A methionine on one helix of NifW, a nitrogen fixation protein from Gammaproteobacteria, offers a flexible, nonpolar side chain for a binder to close around. The starting design, a 64-residue minibinder, laid two helices and their connecting loop across this part of the target.

Target sequence: MTHVSHGSLAKHKPSTLEHIAQLENMTEVLAYLEIDADRSFVEAHQQQLMRRFNGYLILSKADDWFSCRRALKNAYCRIQRTNTNLQTGRQACRGCTSCERR

Starting binder: SSSALSRLKFIKMMAEMIKLIKEMREKMKAASGGGGEDDFDEEEERKIMKIVDKNHDKIMKKIS

Predicted starting complex, target first:
Amino acid sequence: MTHVSHGSLAKHKPSTLEHIAQLENMTEVLAYLEIDADRSFVEAHQQQLMRRFNGYLILSKADDWFSCRRALKNAYCRIQRTNTNLQTGRQACRGCTSCERR
Amino acid sequence: SSSALSRLKFIKMMAEMIKLIKEMREKMKAASGGGGEDDFDEEEERKIMKIVDKNHDKIMKKIS
Repeated sequence: MTHVSHGSLAKHKPSTLEHIAQLENMTEVLAYLEIDADRSFVEAHQQQLMRRFNGYLILSKADDWFSCRRALKNAYCRIQRTNTNLQTGRQACRGCTSCERR
Repeated sequence: SSSALSRLKFIKMMAEMIKLIKEMREKMKAASGGGGEDDFDEEEERKIMKIVDKNHDKIMKKIS
């Protein structure tokens, strides 16, 4: 019988956010969160994606793997909308049904 | 080379941003949870992104 309350003595295993803080780029973060993303787009916009992801983590109070994944997916879709085809109407990509879960 | 330095900077940047996230959450303290947070209020998003951008710039300057 495994007593999984391992928080008694040893440090808890890292939370999702703590694990993400150990990763070396947004591509690894996307892979950890299992988000299907265009690698070259991510590499070209890494800083933009990172900042938006962090903002969405604050807004959504994301703590677990699933909520962090949703936050990053939303950030990814947002920057795609901003950078893909909207030079004038940044809101026009709202109907982007893109990379919802599948 | 540049990729190794970039990775170190990324790790430091993300770690500092995670600290900011934890601090902001403690202040917002929304205990219950359970809401769906698919869309954010655009005004609230704009304010948070300003904070994030400001802190990102400060940290980038510090680790450069």

Every structure and binding effect described here was computed, and however believable, none was measured.

The binder's first helix ran from the target's L23 and E24, past that methionine, M50, to I58. Its second helix lay along the target's R51, G55 and L59. Each step made one or more replacements in the baseline, the best design so far, and was compared with it.

## Step 1: M17V, E37H, E45D

The binder's M17 rested on the target's N54, while E37, in the loop, only grazed target residues L59, S60 and K61. Binder E45 formed salt bridges with the target's R52 and R78, hydrogen-bonded to its Y56 and lay against its L59.

Together, the replacements were expected to hurt binding badly. No reliable complex emerged. Aspartate keeps glutamate's charge but may have been too short to reach the arginines, although the other changes could equally have been responsible.

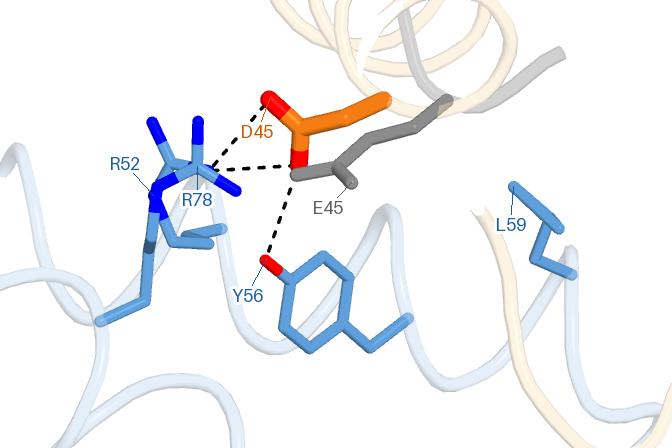
E45D near the target's R52, Y56, L59 and R78, with the old side chain gray, the new one orange and target residues blue. Only one of the repeated predictions is pictured each time, with dashes for its possible hydrogen bonds; only those that persist from model to model count as bonds in the text.

## Step 2: E37L, E45P, D53E

The same two binder glutamates were replaced, along with D53, which made a salt bridge to the target's R51.

This combination, too, was expected to hurt greatly, and the binder could not be placed with confidence. Proline removes the charge at position 45 and tends to disrupt helices, making it a plausible but unproven cause.

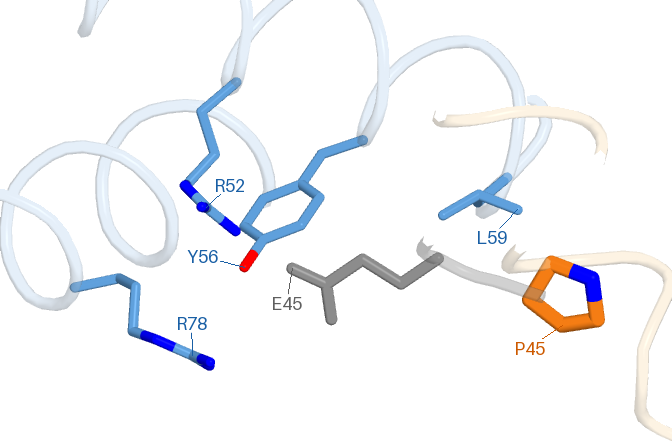
E45P beside the target's R52, Y56, L59 and R78.

## Step 3: M24F, E37N, I48L

Besides the loosely engaged E37, this step changed binder M24, which leaned on the target's I58, and binder I48, which covered the target's G55, I58 and L59.

Heavy damage to binding was expected. The modelled arrangement was too uncertain to give contacts. Reshaping two side chains around the target's I58 may have spoiled the fit, even though both stayed hydrophobic.

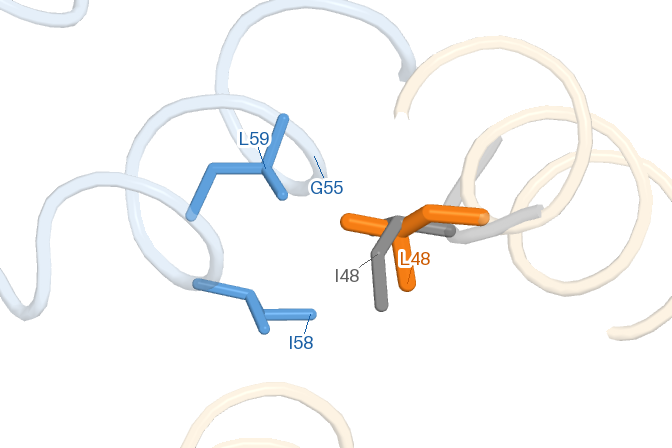
I48L with the target's G55, I58 and L59.

## Step 4: D39K

D39, in the binder's loop, had no lasting contact with the target.

Reversing its charge was expected to make little difference. The lysine found no partner either, which probably explains the tolerance. The baseline kept its aspartate.

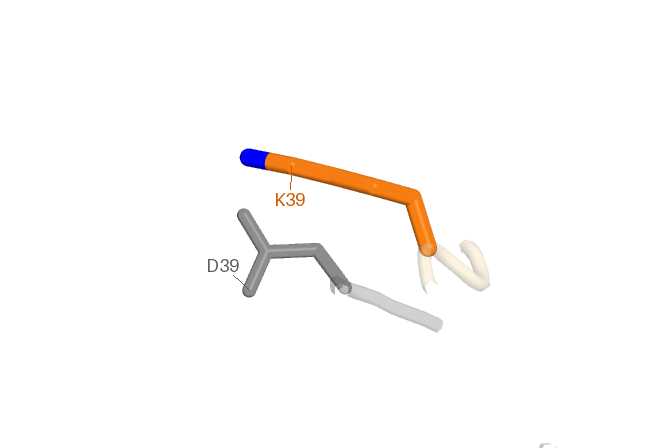
D39K, with the old binder laid onto the new pose and no target residue near enough to draw.

## Step 5: M14L, E44Y, H56Q

Binder M14 nestled among the target's I20, A21 and M50, and binder E44 touched the target's L59. H56, on the second binder helix, hydrogen-bonded to the target's Q47 and lay against its R51.

The trio was expected to hurt severely, and it yielded no trustworthy pose. Branched leucine may fit poorly where flexible methionine had adapted, but with both helices altered, the cause remained open.

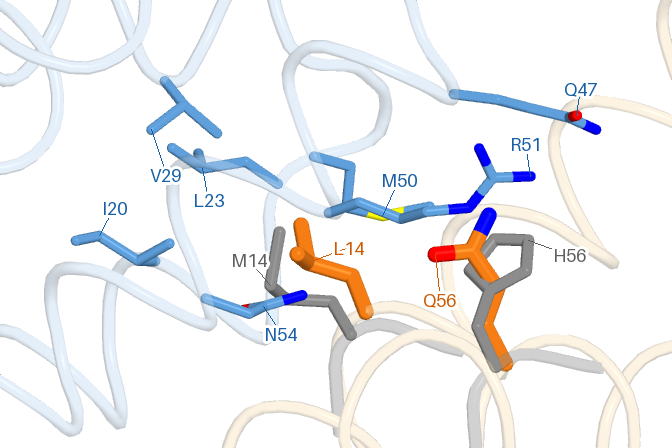
M14L and H56Q amid target residues including I20, Q47, M50 and R51.

## Step 6: I48V

This replacement trimmed one carbon from the binder isoleucine lying over the target's G55, I58 and L59.

It was expected neither to help nor to hurt appreciably. Valine reached the same target residues. Like isoleucine, it branches at the first side-chain carbon, and that shared shape apparently sufficed. The baseline retained I48.

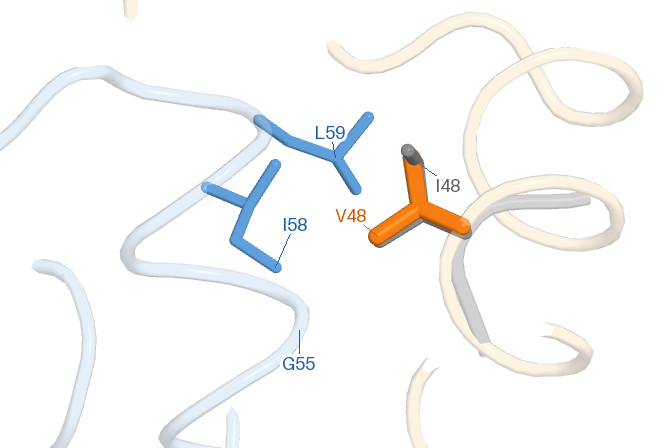
I48V over the target's G55, I58 and L59.

## Step 7: M60F

M60, near the end of the binder's second helix, did not consistently touch the target.

Binding was expected to stay about the same. The new ring reached the target's Q47, but meeting a polar side chain at the rim presumably buried little useful surface. The replacement was not kept.

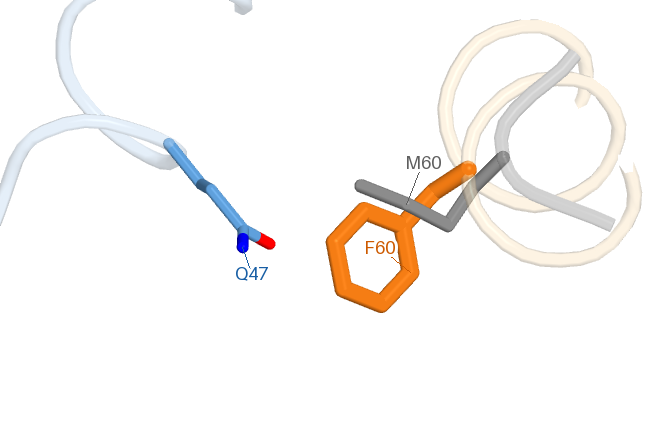
M60F next to the target's Q47.

## Step 8: V52F

The binder's V52 sat in the second helix, against the target's R51 and N54.

Phenylalanine here was expected to hurt a great deal, and no dependable binding geometry was found. This single replacement suggested that the space between the helices was too tight for a ring.

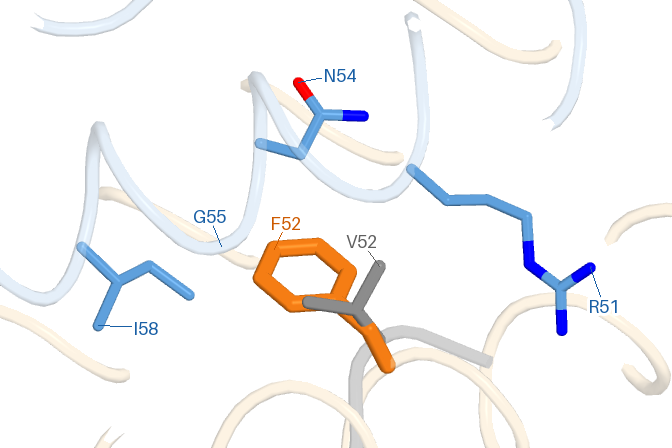
V52F among the target's R51, N54, G55 and I58.

## Step 9: M13V

M13, on the binder's first helix, lay against the target's M50.

The smaller residue was expected to help. Valine still touched the target's M50, and binder L5 and H56 now joined it there. Binder M14 exchanged the target's I20 for F53, while binder R25 lost a hydrogen bond to the backbone of the target's L57. A compact side chain may have let its neighbors close around the target's methionine. M13V entered the baseline.

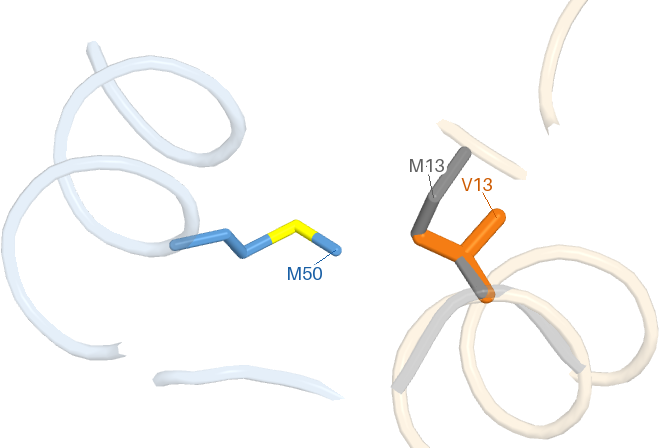
M13V against the target's M50.

## Step 10: F10S, E37D, E44I

Binder F10 filled a broad patch formed by the target's L23, E24, N25, M26, V29, Q46 and M50. In this baseline, binder E37 and E44 merely brushed the target's K61 and L59, respectively.

The set was expected to hurt substantially. Serine made only a hydrogen bond to the target's Q46, and D37 and I44 skimmed the target's L59. Binder M49 gained the target's G55, but binder L5 and H56 left M50. Losing the buried ring was the likeliest cause, though it was not tested alone.

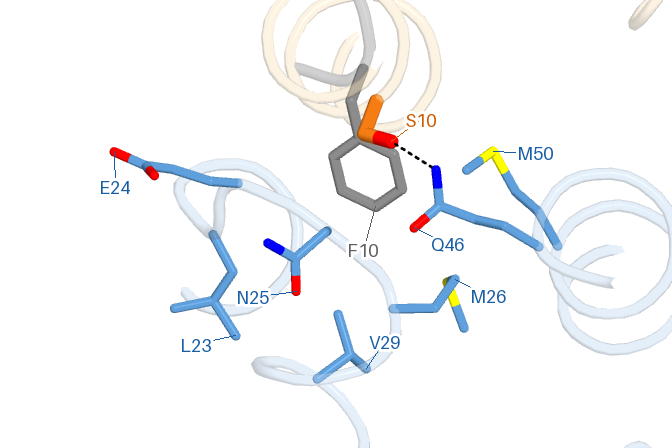
F10S in the target patch that includes L23, M26, V29, Q46 and M50.

## Step 11: I48L

The leucine from step 3 was now tried alone, replacing the binder isoleucine that spanned the target's G55, I58 and L59.

Even by itself, it was expected to hurt sharply. Leucine kept the target's I58 and L59 but lost G55, and binder V52 parted from the target's N54. Glycine leaves a shallow hollow on a helix. Isoleucine and valine, branching near the backbone, seemed able to fill it, whereas leucine branches one carbon farther out.

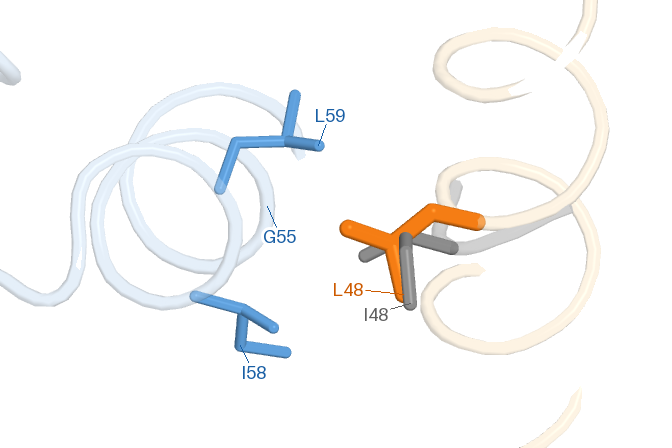
I48L facing the target's G55, I58 and L59.

## Step 12: F10L, F40Y, E45Y

Binder F10 occupied its patch between the target's L23 and M50, and loop residue F40 rested on the target's L59. Binder E45 held the target's R52, R78 and Y56.

These replacements were expected to hurt binding markedly. The binder shifted, leaving L10 with just the target's Q47 and M50. Binder Y40 spread over the target's Y56, L59, S60, A71 and N74, and binder Y45 met its R52, G55 and Y56. Binder E42 took over the salt bridges, but L5 and V13 lost the target's M50, and I18 lost the target's A21. The gains around the loop apparently could not offset a loosened first helix.

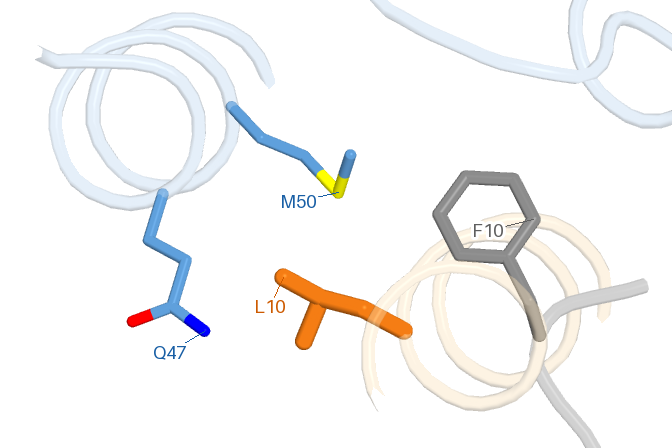
F10L near the target's Q47 and M50, with the old binder laid onto the new pose.

## Step 13: E37P, D38Y, F40Y

All three positions lay in the binder's loop. E37 glanced off the target's K61, and F40 sat on its L59. D38, originally paired with the target's R70, had no steady partner in this baseline.

The remodelled loop was expected to help. Binder P37 lightly touched the target's L59 and S60, Y38 settled against the same serine, and Y40 stayed on the leucine. Proline may have stiffened the loop while tyrosine added contact surface, but their shares could not be separated. All three joined the baseline.

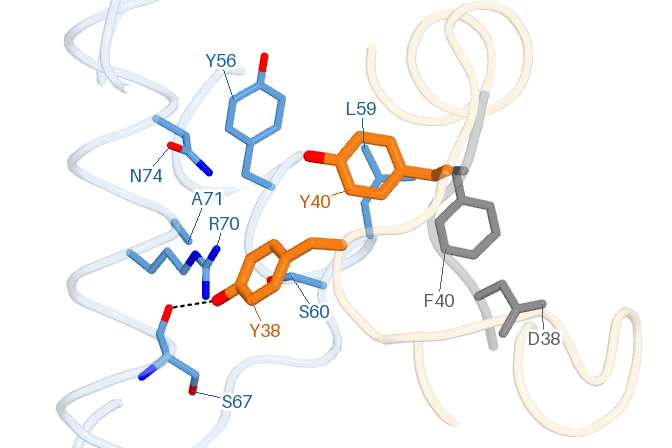
D38Y and F40Y near target residues including L59, S60 and R70, with the old binder laid onto the new pose.

## Step 14: L5F, I11V, D53A

Binder L5 touched the target's Q47 and M50, binder I11 lay against the target's E24, and binder D53 paired with the target's R51.

The combination was expected to hurt. F5 added the target's Q46, but V11 and A53 kept only faint contacts. Binder D57 also lost a salt bridge to R51. Binder M49 left that arginine for the target's G55 and Y56, and binder E44 left L59. A weaker hold on R51 may have outweighed the larger ring, though no replacement was isolated.

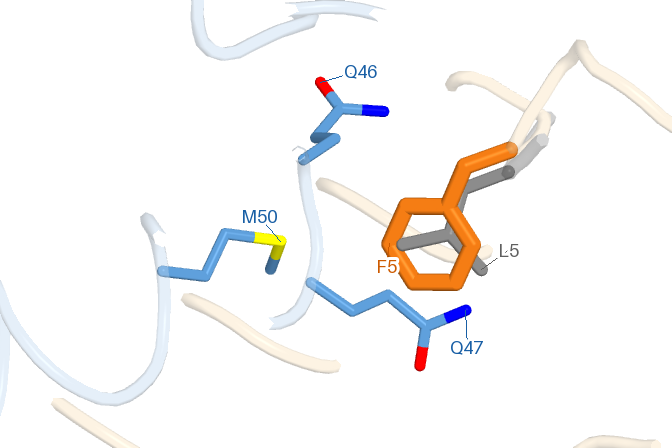
L5F beside the target's Q46, Q47 and M50.

## Step 15: V52D

This step put a carboxylate in place of the binder valine touching the target's R51 and N54.

Aspartate was expected to hurt profoundly, and it gave no credible complex. Despite the nearby arginine, burying a charge here was probably costly. Taken with step 8, this pointed to a need for something both small and nonpolar.

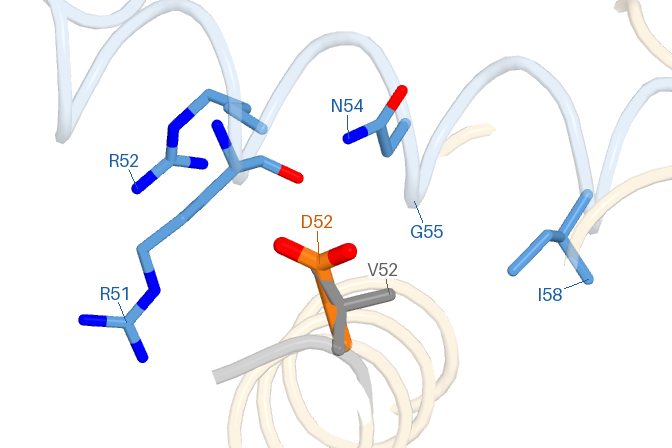
V52D among the target's R51, R52, N54, G55 and I58.

## Step 16: R25Q

In this baseline, binder R25 hydrogen-bonded to the backbone of the target's L57 and A62 and lay alongside its K61.

Glutamine was expected to help. It preserved those interactions, while binder M14, I18 and K22 gained contacts with the target's N54, I20 and L17, respectively. A neutral amide can donate hydrogen bonds without placing a positive charge beside the target's lysine, which may have let the helix settle closer. R25Q was carried forward.

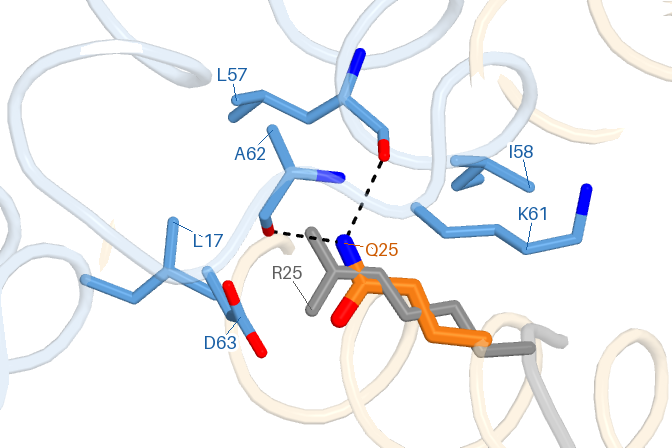
R25Q near the target's L57, K61 and A62.

## Step 17: L20F

L20, on the binder's first helix, made no sustained contact with the target.

Enlarging it was expected to hurt. The ring reached the target's I58, but binder M14 lost the target's F53 and N54, and binder I18 lost the target's I20. The extra bulk may have nudged the helix away from better contacts, so leucine stayed.

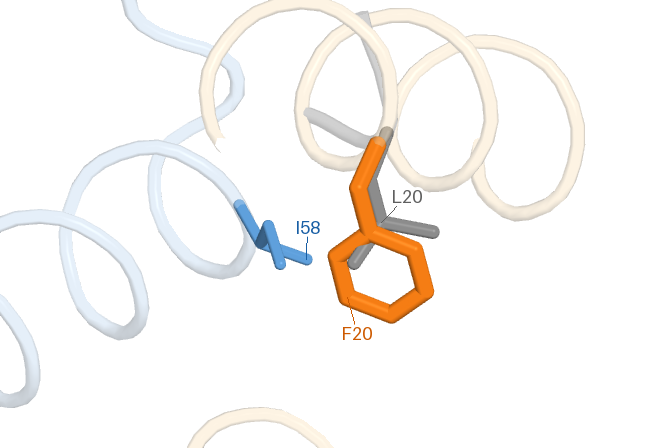
L20F beside the target's I58.

## What the predictions favor

The best design came from step 16 and carried M13V, R25Q, E37P, D38Y and F40Y. Its interface was modelled with confidence, and it was predicted to bind far better than the start.

Final binder: SSSALSRLKFIKVMAEMIKLIKEMQEKMKAASGGGGPYDYDEEEERKIMKIVDKNHDKIMKKIS

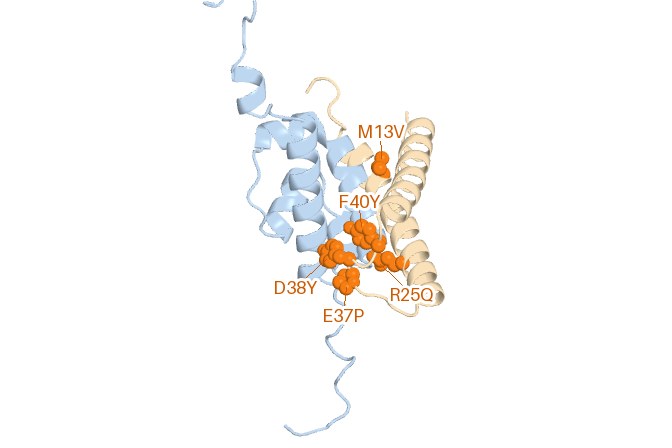
The final complex, with the target pale blue, the binder pale orange and side chains that differ from the start as orange spheres.

The predictions favored a close nonpolar fit around the target's M50, with phenylalanine at binder position 10, a compact valine at 13 and methionine retained at 14. Over the target's G55, binder position 48 needed isoleucine or valine, and position 52 did best with its small, nonpolar valine.

Around this core, the favored design kept acids at binder positions 45, facing the target's R52 and R78, and 53, facing its R51. Support for these acids, and for F10 and M14, came from their contacts and from combined replacements only. A neutral hydrogen-bond donor suited binder position 25, near the target's K61, and a loop bearing proline and tyrosines suited the target's L59 and S60.

The binder replacements to avoid, on these predictions, were leucine at 48, a ring or an acid at 52, and a ring at 20, where a new contact came at the expense of established ones.